A glutamate on a loop of the YqcC-like domain-containing protein was the most distinctive residue of this site, with both chains of an antibody Fv gathered around it. Nearby, helices and loops of the target formed a largely hydrophobic patch.

Target: MVYRENIASYEQVELALQSLQQEMHRSGHWSELGISVEALASEQPFCLDAMNFSQWLQFVFIPNMQALIDAKQILPSLTKGQGIEPMASEFYKNTTADQAVITVIRQLDDLLQD

Starting Fv: VH: QVQLQESGPGLVKPSETLSLTCTVSGFFLMFYAGHWVRQAPGKGLEWLGVIKFDQPPTYNTPFTSRLTISVDTSKNQFSLKLSSVTAADTAVYYCARFDHFTLGHWGQGTLVTVSS VL: EIVLTQSPDFQSVTPKEKVTITCRASQSVSNYLHWYQQKPDQSPKLLIKHATTLESGIPSRFSGSGSGTDFTLTINSLEAEDAATYYCQQTKSKPRTFGQGTKLEIK

Modelled complex:
Amino acid sequence: MVYRENIASYEQVELALQSLQQEMHRSGHWSELGISVEALASEQPFCLDAMNFSQWLQFVFIPNMQALIDAKQILPSLTKGQGIEPMASEFYKNTTADQAVITVIRQLDDLLQD
Amino acid sequence: QVQLQESGPGLVKPSETLSLTCTVSGFFLMFYAGHWVRQAPGKGLEWLGVIKFDQPPTYNTPFTSRLTISVDTSKNQFSLKLSSVTAADTAVYYCARFDHFTLGHWGQGTLVTVSS
Amino acid sequence: EIVLTQSPDFQSVTPKEKVTITCRASQSVSNYLHWYQQKPDQSPKLLIKHATTLESGIPSRFSGSGSGTDFTLTINSLEAEDAATYYCQQTKSKPRTFGQGTKLEIK
């Protein structure tokens, strides 16, 4: 059976990852510090025992999604309403800058929706 | 509703490879680690290993040379392969979701018998 | 590897009695010790997490205590449906390990 690559979906997801990075910088949620190897080995969802949600986006989610895009591998498939956005809404404050980050995350959830 | 279900052949010949798949729903393997646990008939629970999307798998020490655990996040499936099986590998095999440092959700289990 | 030793291996008990099951770890697991119930031909079911916290939906007759290396599961008024095998599990370190199990039968 032939699986399908969605080239338009790769471009859209890549642009959304770039926007996420930009909005995280603008809102002060992008760290200039690294993350430990031990934190990256966490088995908890969102590595929540070892990093905060912004660190997870920066050091786990964005790099792994970009690696899948670069290797032209099948992207994760999300169920509607069960993506990343619920975690973002719990973590981020209700400022305009924080809302911009949540908006991009919602776009990513939509793009990854099966 | 969080659900896990094991599937695969129930009979495997000695020296061959046991292969199982866990299909999950109600959560995503991109975010959650999946575990494999087995139970030989009349015996206790034995932890086999864990896989998370962004990490290499970790295996219980006796199985490091024979066990391969993998994940496919686009299908919400994770899998187990155990090579060079013997009668000692006859067991019920369970998959489970790891969260809050516990295994709160389990599949129903599938019996795999290793016999000629 | 952290070895968990449960006691007793088997106990035949009368309904309404108090049952105590112990789990001893070969080295400290802090509070990363959990209890599971398994009935015949069923999957394990989480009862107690982090030594003392009752999982949602589990009857209050179940309780857990201890920390470090010595842990106890207590059933304060045993019911017939509690006939099962009980396992402790540690998740402090890899490999994750289970105790050998304690089988409870009802007289």

All structures and outcomes here came from computation, and no affinity was measured. Numbering is sequential along each chain rather than by an antibody scheme. Binder residues are marked VH or VL, and unmarked residues, such as that glutamate, E43, are the target's.

## VH M30L

VH M30, in CDR-H1, lay against F61, M65 and P76. Carrying VH M30L, the binder was greatly improved in predicted binding over the start, and the swap was kept. Leucine touched only P76, so the contacts do not explain the gain. Perhaps its shorter, less flexible side chain was easier to seat.

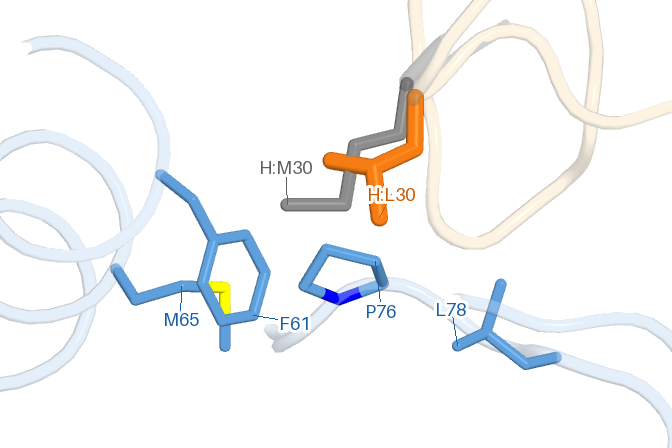
VH M30L beside F61, M65, P76 and L78, with the old side chain gray, the new one orange and target residues blue. Throughout, dashed lines are the polar contacts of just the one model drawn; the text follows the consensus of the predictions, so the two can differ.

## VH F53Y+H100Y

VH F53 rested on the helical residues N64 and L68, while VH H100 grazed Q44. The predicted consequence of making both tyrosine was greatly weakened binding, and the pair was dropped. The Fv could not be placed reliably. A hydroxyl may have been unwelcome beside L68, but neither swap was tested alone.

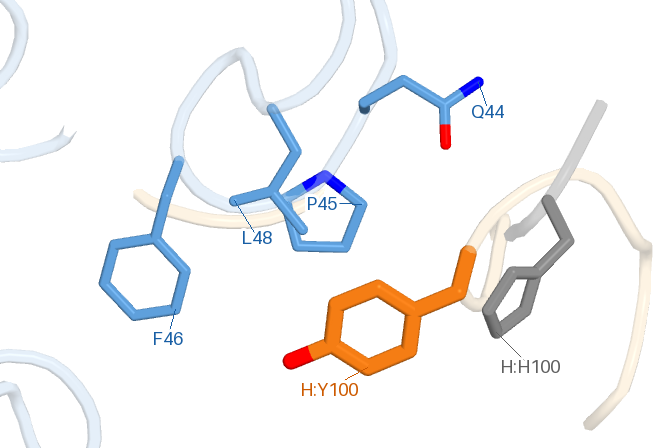
VH H100Y near Q44, P45, F46 and L48.

## VH F98N+H100F

In CDR-H3, VH F98 leaned on E43 and VH H100 brushed Q44. Carrying VH F98N+H100F, the Fv was expected to bind about as well as the best design so far, which stayed in place. Asparagine hydrogen-bonded to Q44 and the E43 backbone, and phenylalanine met Q44 and L48. The pose also shifted, trading several CDR-H1 contacts for others, so gains and losses may have cancelled.

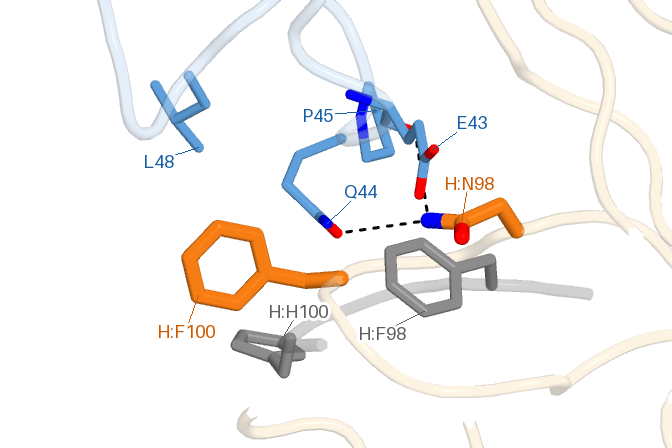
VH F98N+H100F with E43, Q44, P45 and L48.

## VH D99Q

VH D99 sat against P45. With VH D99Q, modelled binding was severely impaired relative to the best design so far, and aspartate stayed. No dependable pose emerged. The longer, neutral side chain may have crowded the proline or disturbed the shape of CDR-H3.

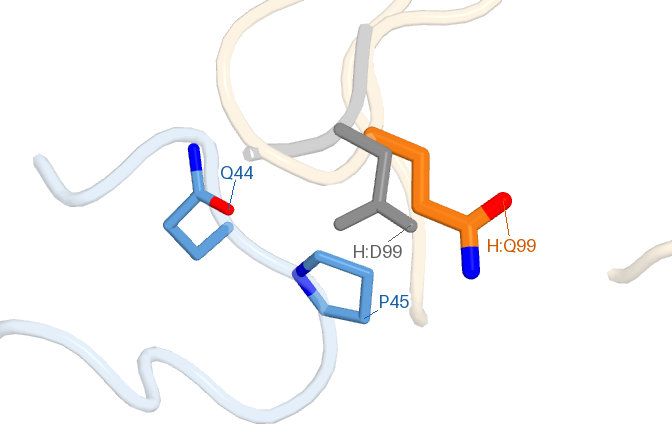
VH D99Q next to Q44 and P45.

## VH L30G

VH L30 touched P76, and this variant removed its side chain. The computed consequence was much weaker binding, so leucine remained. The model gave no trustworthy placement. Glycine offers little nonpolar surface and loosens the backbone, so taken with methionine, it suggested that this position wanted a compact hydrophobe.

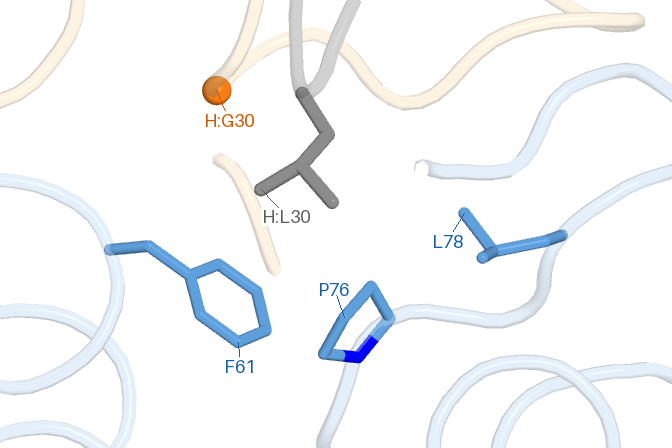
VH L30G facing F61, P76 and L78.

## VL K94R

VL K94, in CDR-L3, lay along E43 and formed a salt bridge with it. Carrying VL K94R, the Fv was predicted to be much the same binder as the best design so far, and the swap was not adopted. Arginine preserved both contacts and added a hydrogen bond to the A41 backbone. The shared positive charge probably mattered more than the extra bond.

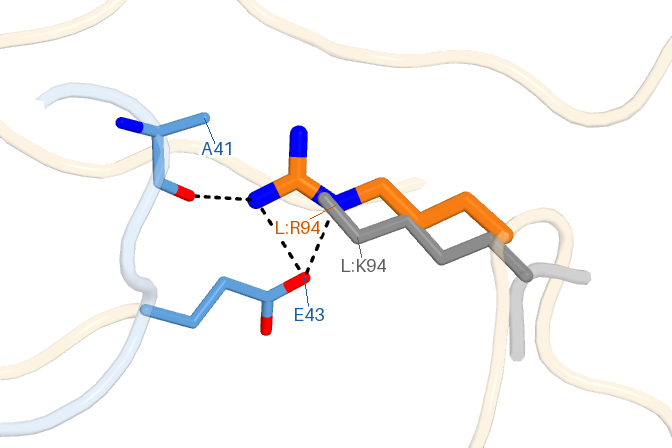
VL K94R with A41 and E43.

## VH D54G

VH D54, in CDR-H2, pressed against V60. With VH D54G, the binder was improved in computed binding and became the best design so far. Glycine only skimmed N64, but VH K52 gained hydrogen bonds to the backbone of S42 and Q44, while VH Q55 lost its bond to A41. Removing a carboxylate from a nonpolar neighbour may have helped, as may letting the loop resettle.

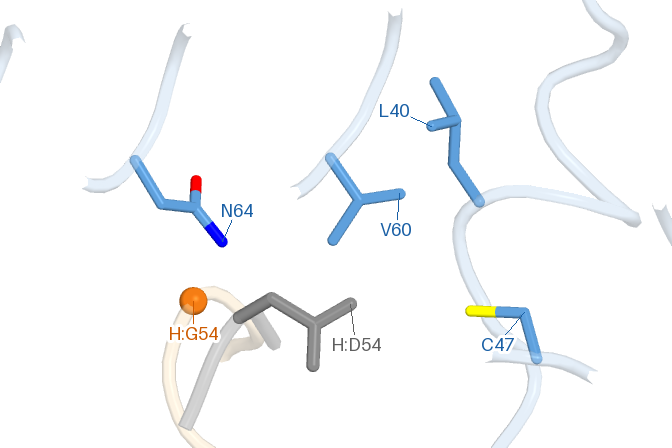
VH D54G among L40, C47, V60 and N64.

## VH H100N+F101Y

VH H100 and VH F101 both hydrogen-bonded to Q44 through their backbones, and the phenyl ring lay across Q44 and D49. The modelled consequence of VH H100N+F101Y was strengthened binding, and both swaps went forward. Those contacts survived, and tyrosine added a hydrogen bond to D49. That bond was a plausible contributor, though the asparagine's share could not be separated.

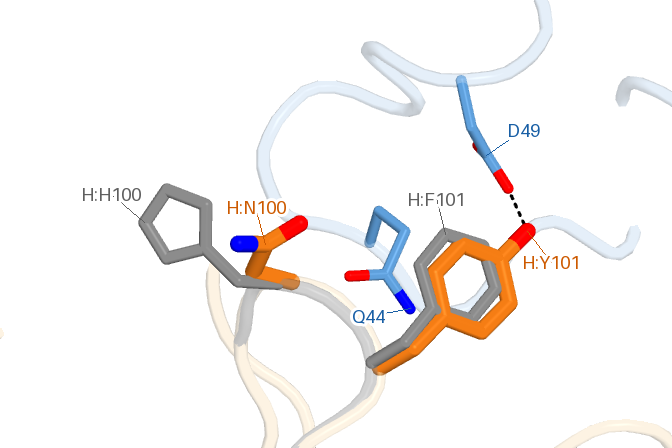
VH H100N+F101Y beside Q44 and D49.

## VH K52T+Q55E

VH K52 bonded to the backbone of S42 and Q44 and touched E43, while VH Q55 bonded to the backbone of L40 and S42 and touched A41. Carrying VH K52T+Q55E, the Fv was expected to be a far weaker binder than the best design so far, and both swaps were discarded. Its position on the target became uncertain. Losing a positive charge while adding a negative one probably suited this acidic loop poorly, although either swap might have dominated.

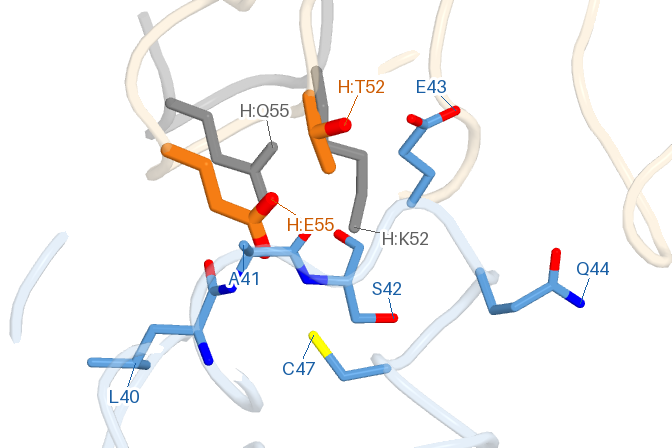
VH K52T+Q55E along L40, A41, S42, E43, Q44 and C47.

## VH Y32W

VH Y32 lay against P45. With tryptophan there, predicted binding was impaired relative to the best design so far, and tyrosine was retained. The indole still reached P45, so the contacts left the loss unexplained. Its extra bulk or the missing hydroxyl could have been responsible.

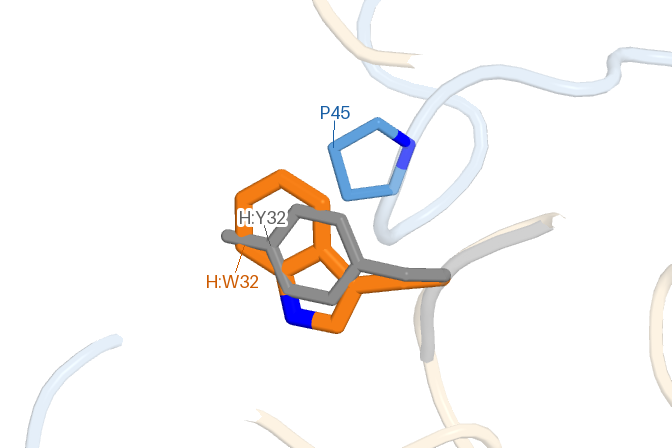
VH Y32W against P45.

## VH Y32I

VH Y32I replaced the same ring on P45 with a beta-branched aliphatic side chain. The consequence was a steep fall in computed binding, and the variant was set aside. There was no reliable pose to inspect. Aromatic faces pair well with proline, an interaction isoleucine presumably could not replace.

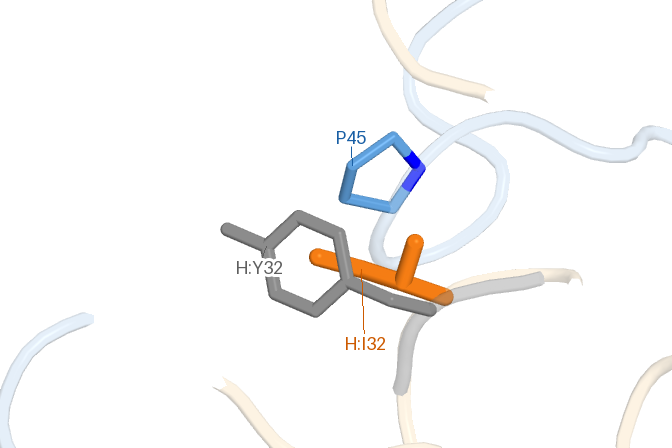
VH Y32I beside P45.

## VH Y32L

VH Y32L exchanged the tyrosine touching P45 for a side chain branched one carbon farther out than isoleucine. This Fv was predicted to be a much weaker binder than the best design so far, and tyrosine again stayed. The complex was once more poorly defined. Beta branching alone therefore seemed an unlikely explanation, and the smaller penalty for tryptophan pointed to a need for a ring.

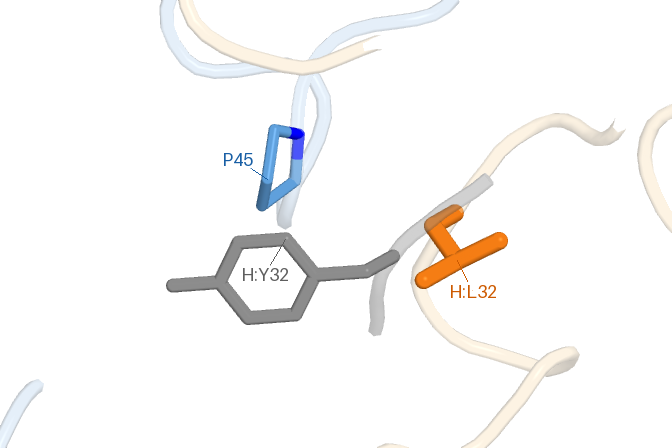
VH Y32L next to P45.

## VH Q55G+Y101K

VH Q55 held the backbone of L40 and S42 and touched A41, while VH Y101 engaged Q44 and D49. Carrying VH Q55G+Y101K, the binder was impaired in modelled binding, leaving the best design so far unchanged. Glycine made no lasting contact. Lysine kept the backbone bond to Q44 and formed a salt bridge with D49, but lost the ring's packing, and contacts around E43 rearranged. The new charge pair apparently did not cover the losses, whichever swap caused them.

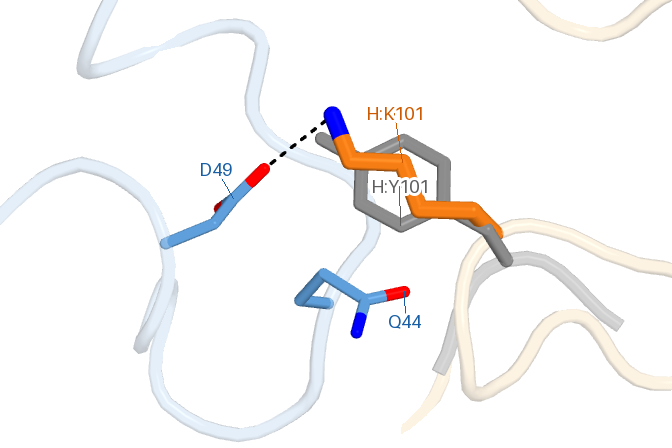
VH Y101K with Q44 and D49.

## VH F28S

VH F28 spread over L78, T79 and Q82. The predicted consequence of VH F28S was stronger binding, and the swap was kept. Serine made only glancing contact with L78 and Q82, but the backbone of VH F27 gained a hydrogen bond to Q82. The smaller side chain may have let the main chain approach more favorably.

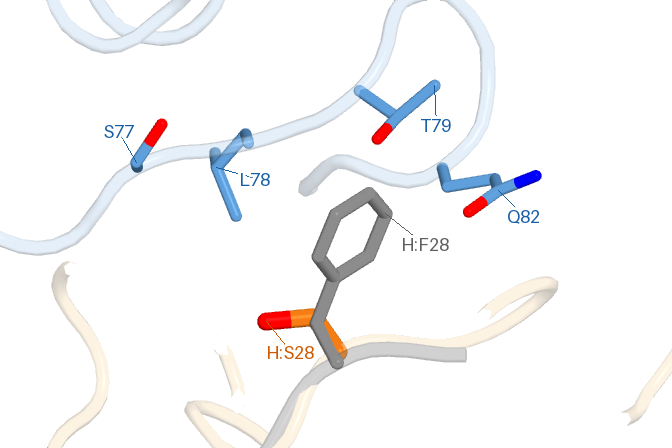
VH F28S near S77, L78, T79 and Q82.

## VH Q55W

VH Q55 now bonded to the backbone of L40, A41 and S42 and rested on A41. Carrying VH Q55W, the Fv was expected to bind much like the best design so far, so glutamine stayed. Tryptophan covered V37, L40 and A41, while VH K52 shifted its contacts from E43 and Q44 toward L40 and S42. Nonpolar packing seemed to compensate for the lost hydrogen bonds.

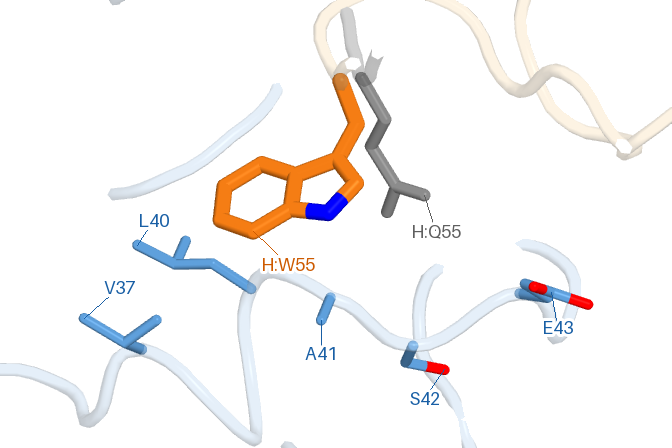
VH Q55W alongside V37, L40, A41, S42 and E43.

## VH F31L

VH F31 nestled among F46, W56, L78, G83 and I84. With VH F31L, computed binding was impaired relative to the best design so far, and phenylalanine was retained. Leucine reached only F46 and W56, and was probably too small to fill this hydrophobic pocket.

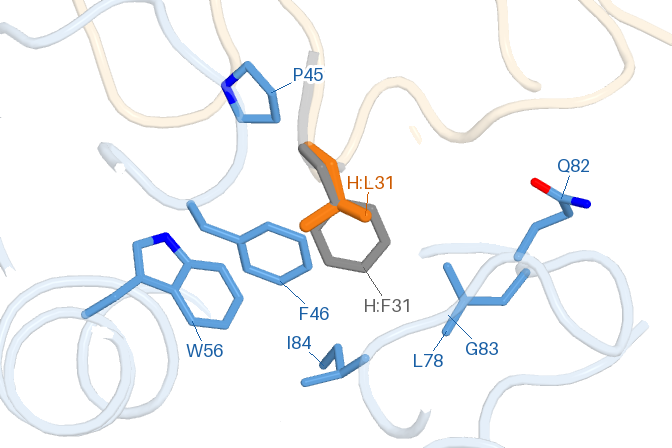
VH F31L among F46, W56, L78, G83 and I84.

## What the target wanted

The best design overall carried VH F28S+M30L+D54G+H100N+F101Y with VL unchanged, and was predicted to bind far better than the start.

Final Fv: VH: QVQLQESGPGLVKPSETLSLTCTVSGFSLLFYAGHWVRQAPGKGLEWLGVIKFGQPPTYNTPFTSRLTISVDTSKNQFSLKLSSVTAADTAVYYCARFDNYTLGHWGQGTLVTVSS VL: EIVLTQSPDFQSVTPKEKVTITCRASQSVSNYLHWYQQKPDQSPKLLIKHATTLESGIPSRFSGSGSGTDFTLTINSLEAEDAATYYCQQTKSKPRTFGQGTKLEIK

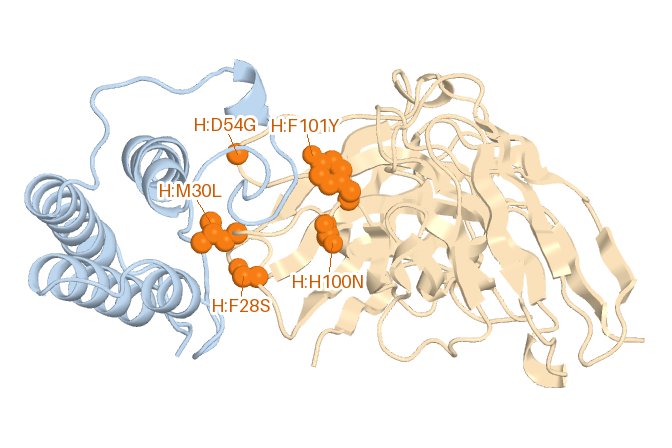
The final complex, with the target pale blue, the binder pale orange and side chains that differ from the start as orange spheres.

On the hydrophobic patch, the predictions favored phenylalanine at VH 31 in the pocket by F46 and W56, and leucine at VH 30 against P76, with VH F53 retained on N64 and L68. They preferred small residues at VH 28 and VH 54, where shrinking the side chain came with new hydrogen bonds from neighbours.

Along the acidic loop, they favored tyrosine at VH 32 and aspartate at VH 99 against P45, and asparagine at VH 100 together with tyrosine at VH 101 by Q44 and D49. E43 remained surrounded by the positive charges of VH K52, VL K94 and VL R96, with arginine serving equally at VL 94. VH 55 accepted either glutamine's hydrogen bonds or tryptophan's packing.

The predictions argued against glycine at VH 30, leucine at VH 31, glutamine at VH 99, and tryptophan or especially an aliphatic residue at VH 32. They also disfavored VH F53Y+H100Y, VH K52T+Q55E and VH Q55G+Y101K, each judged only as a pair.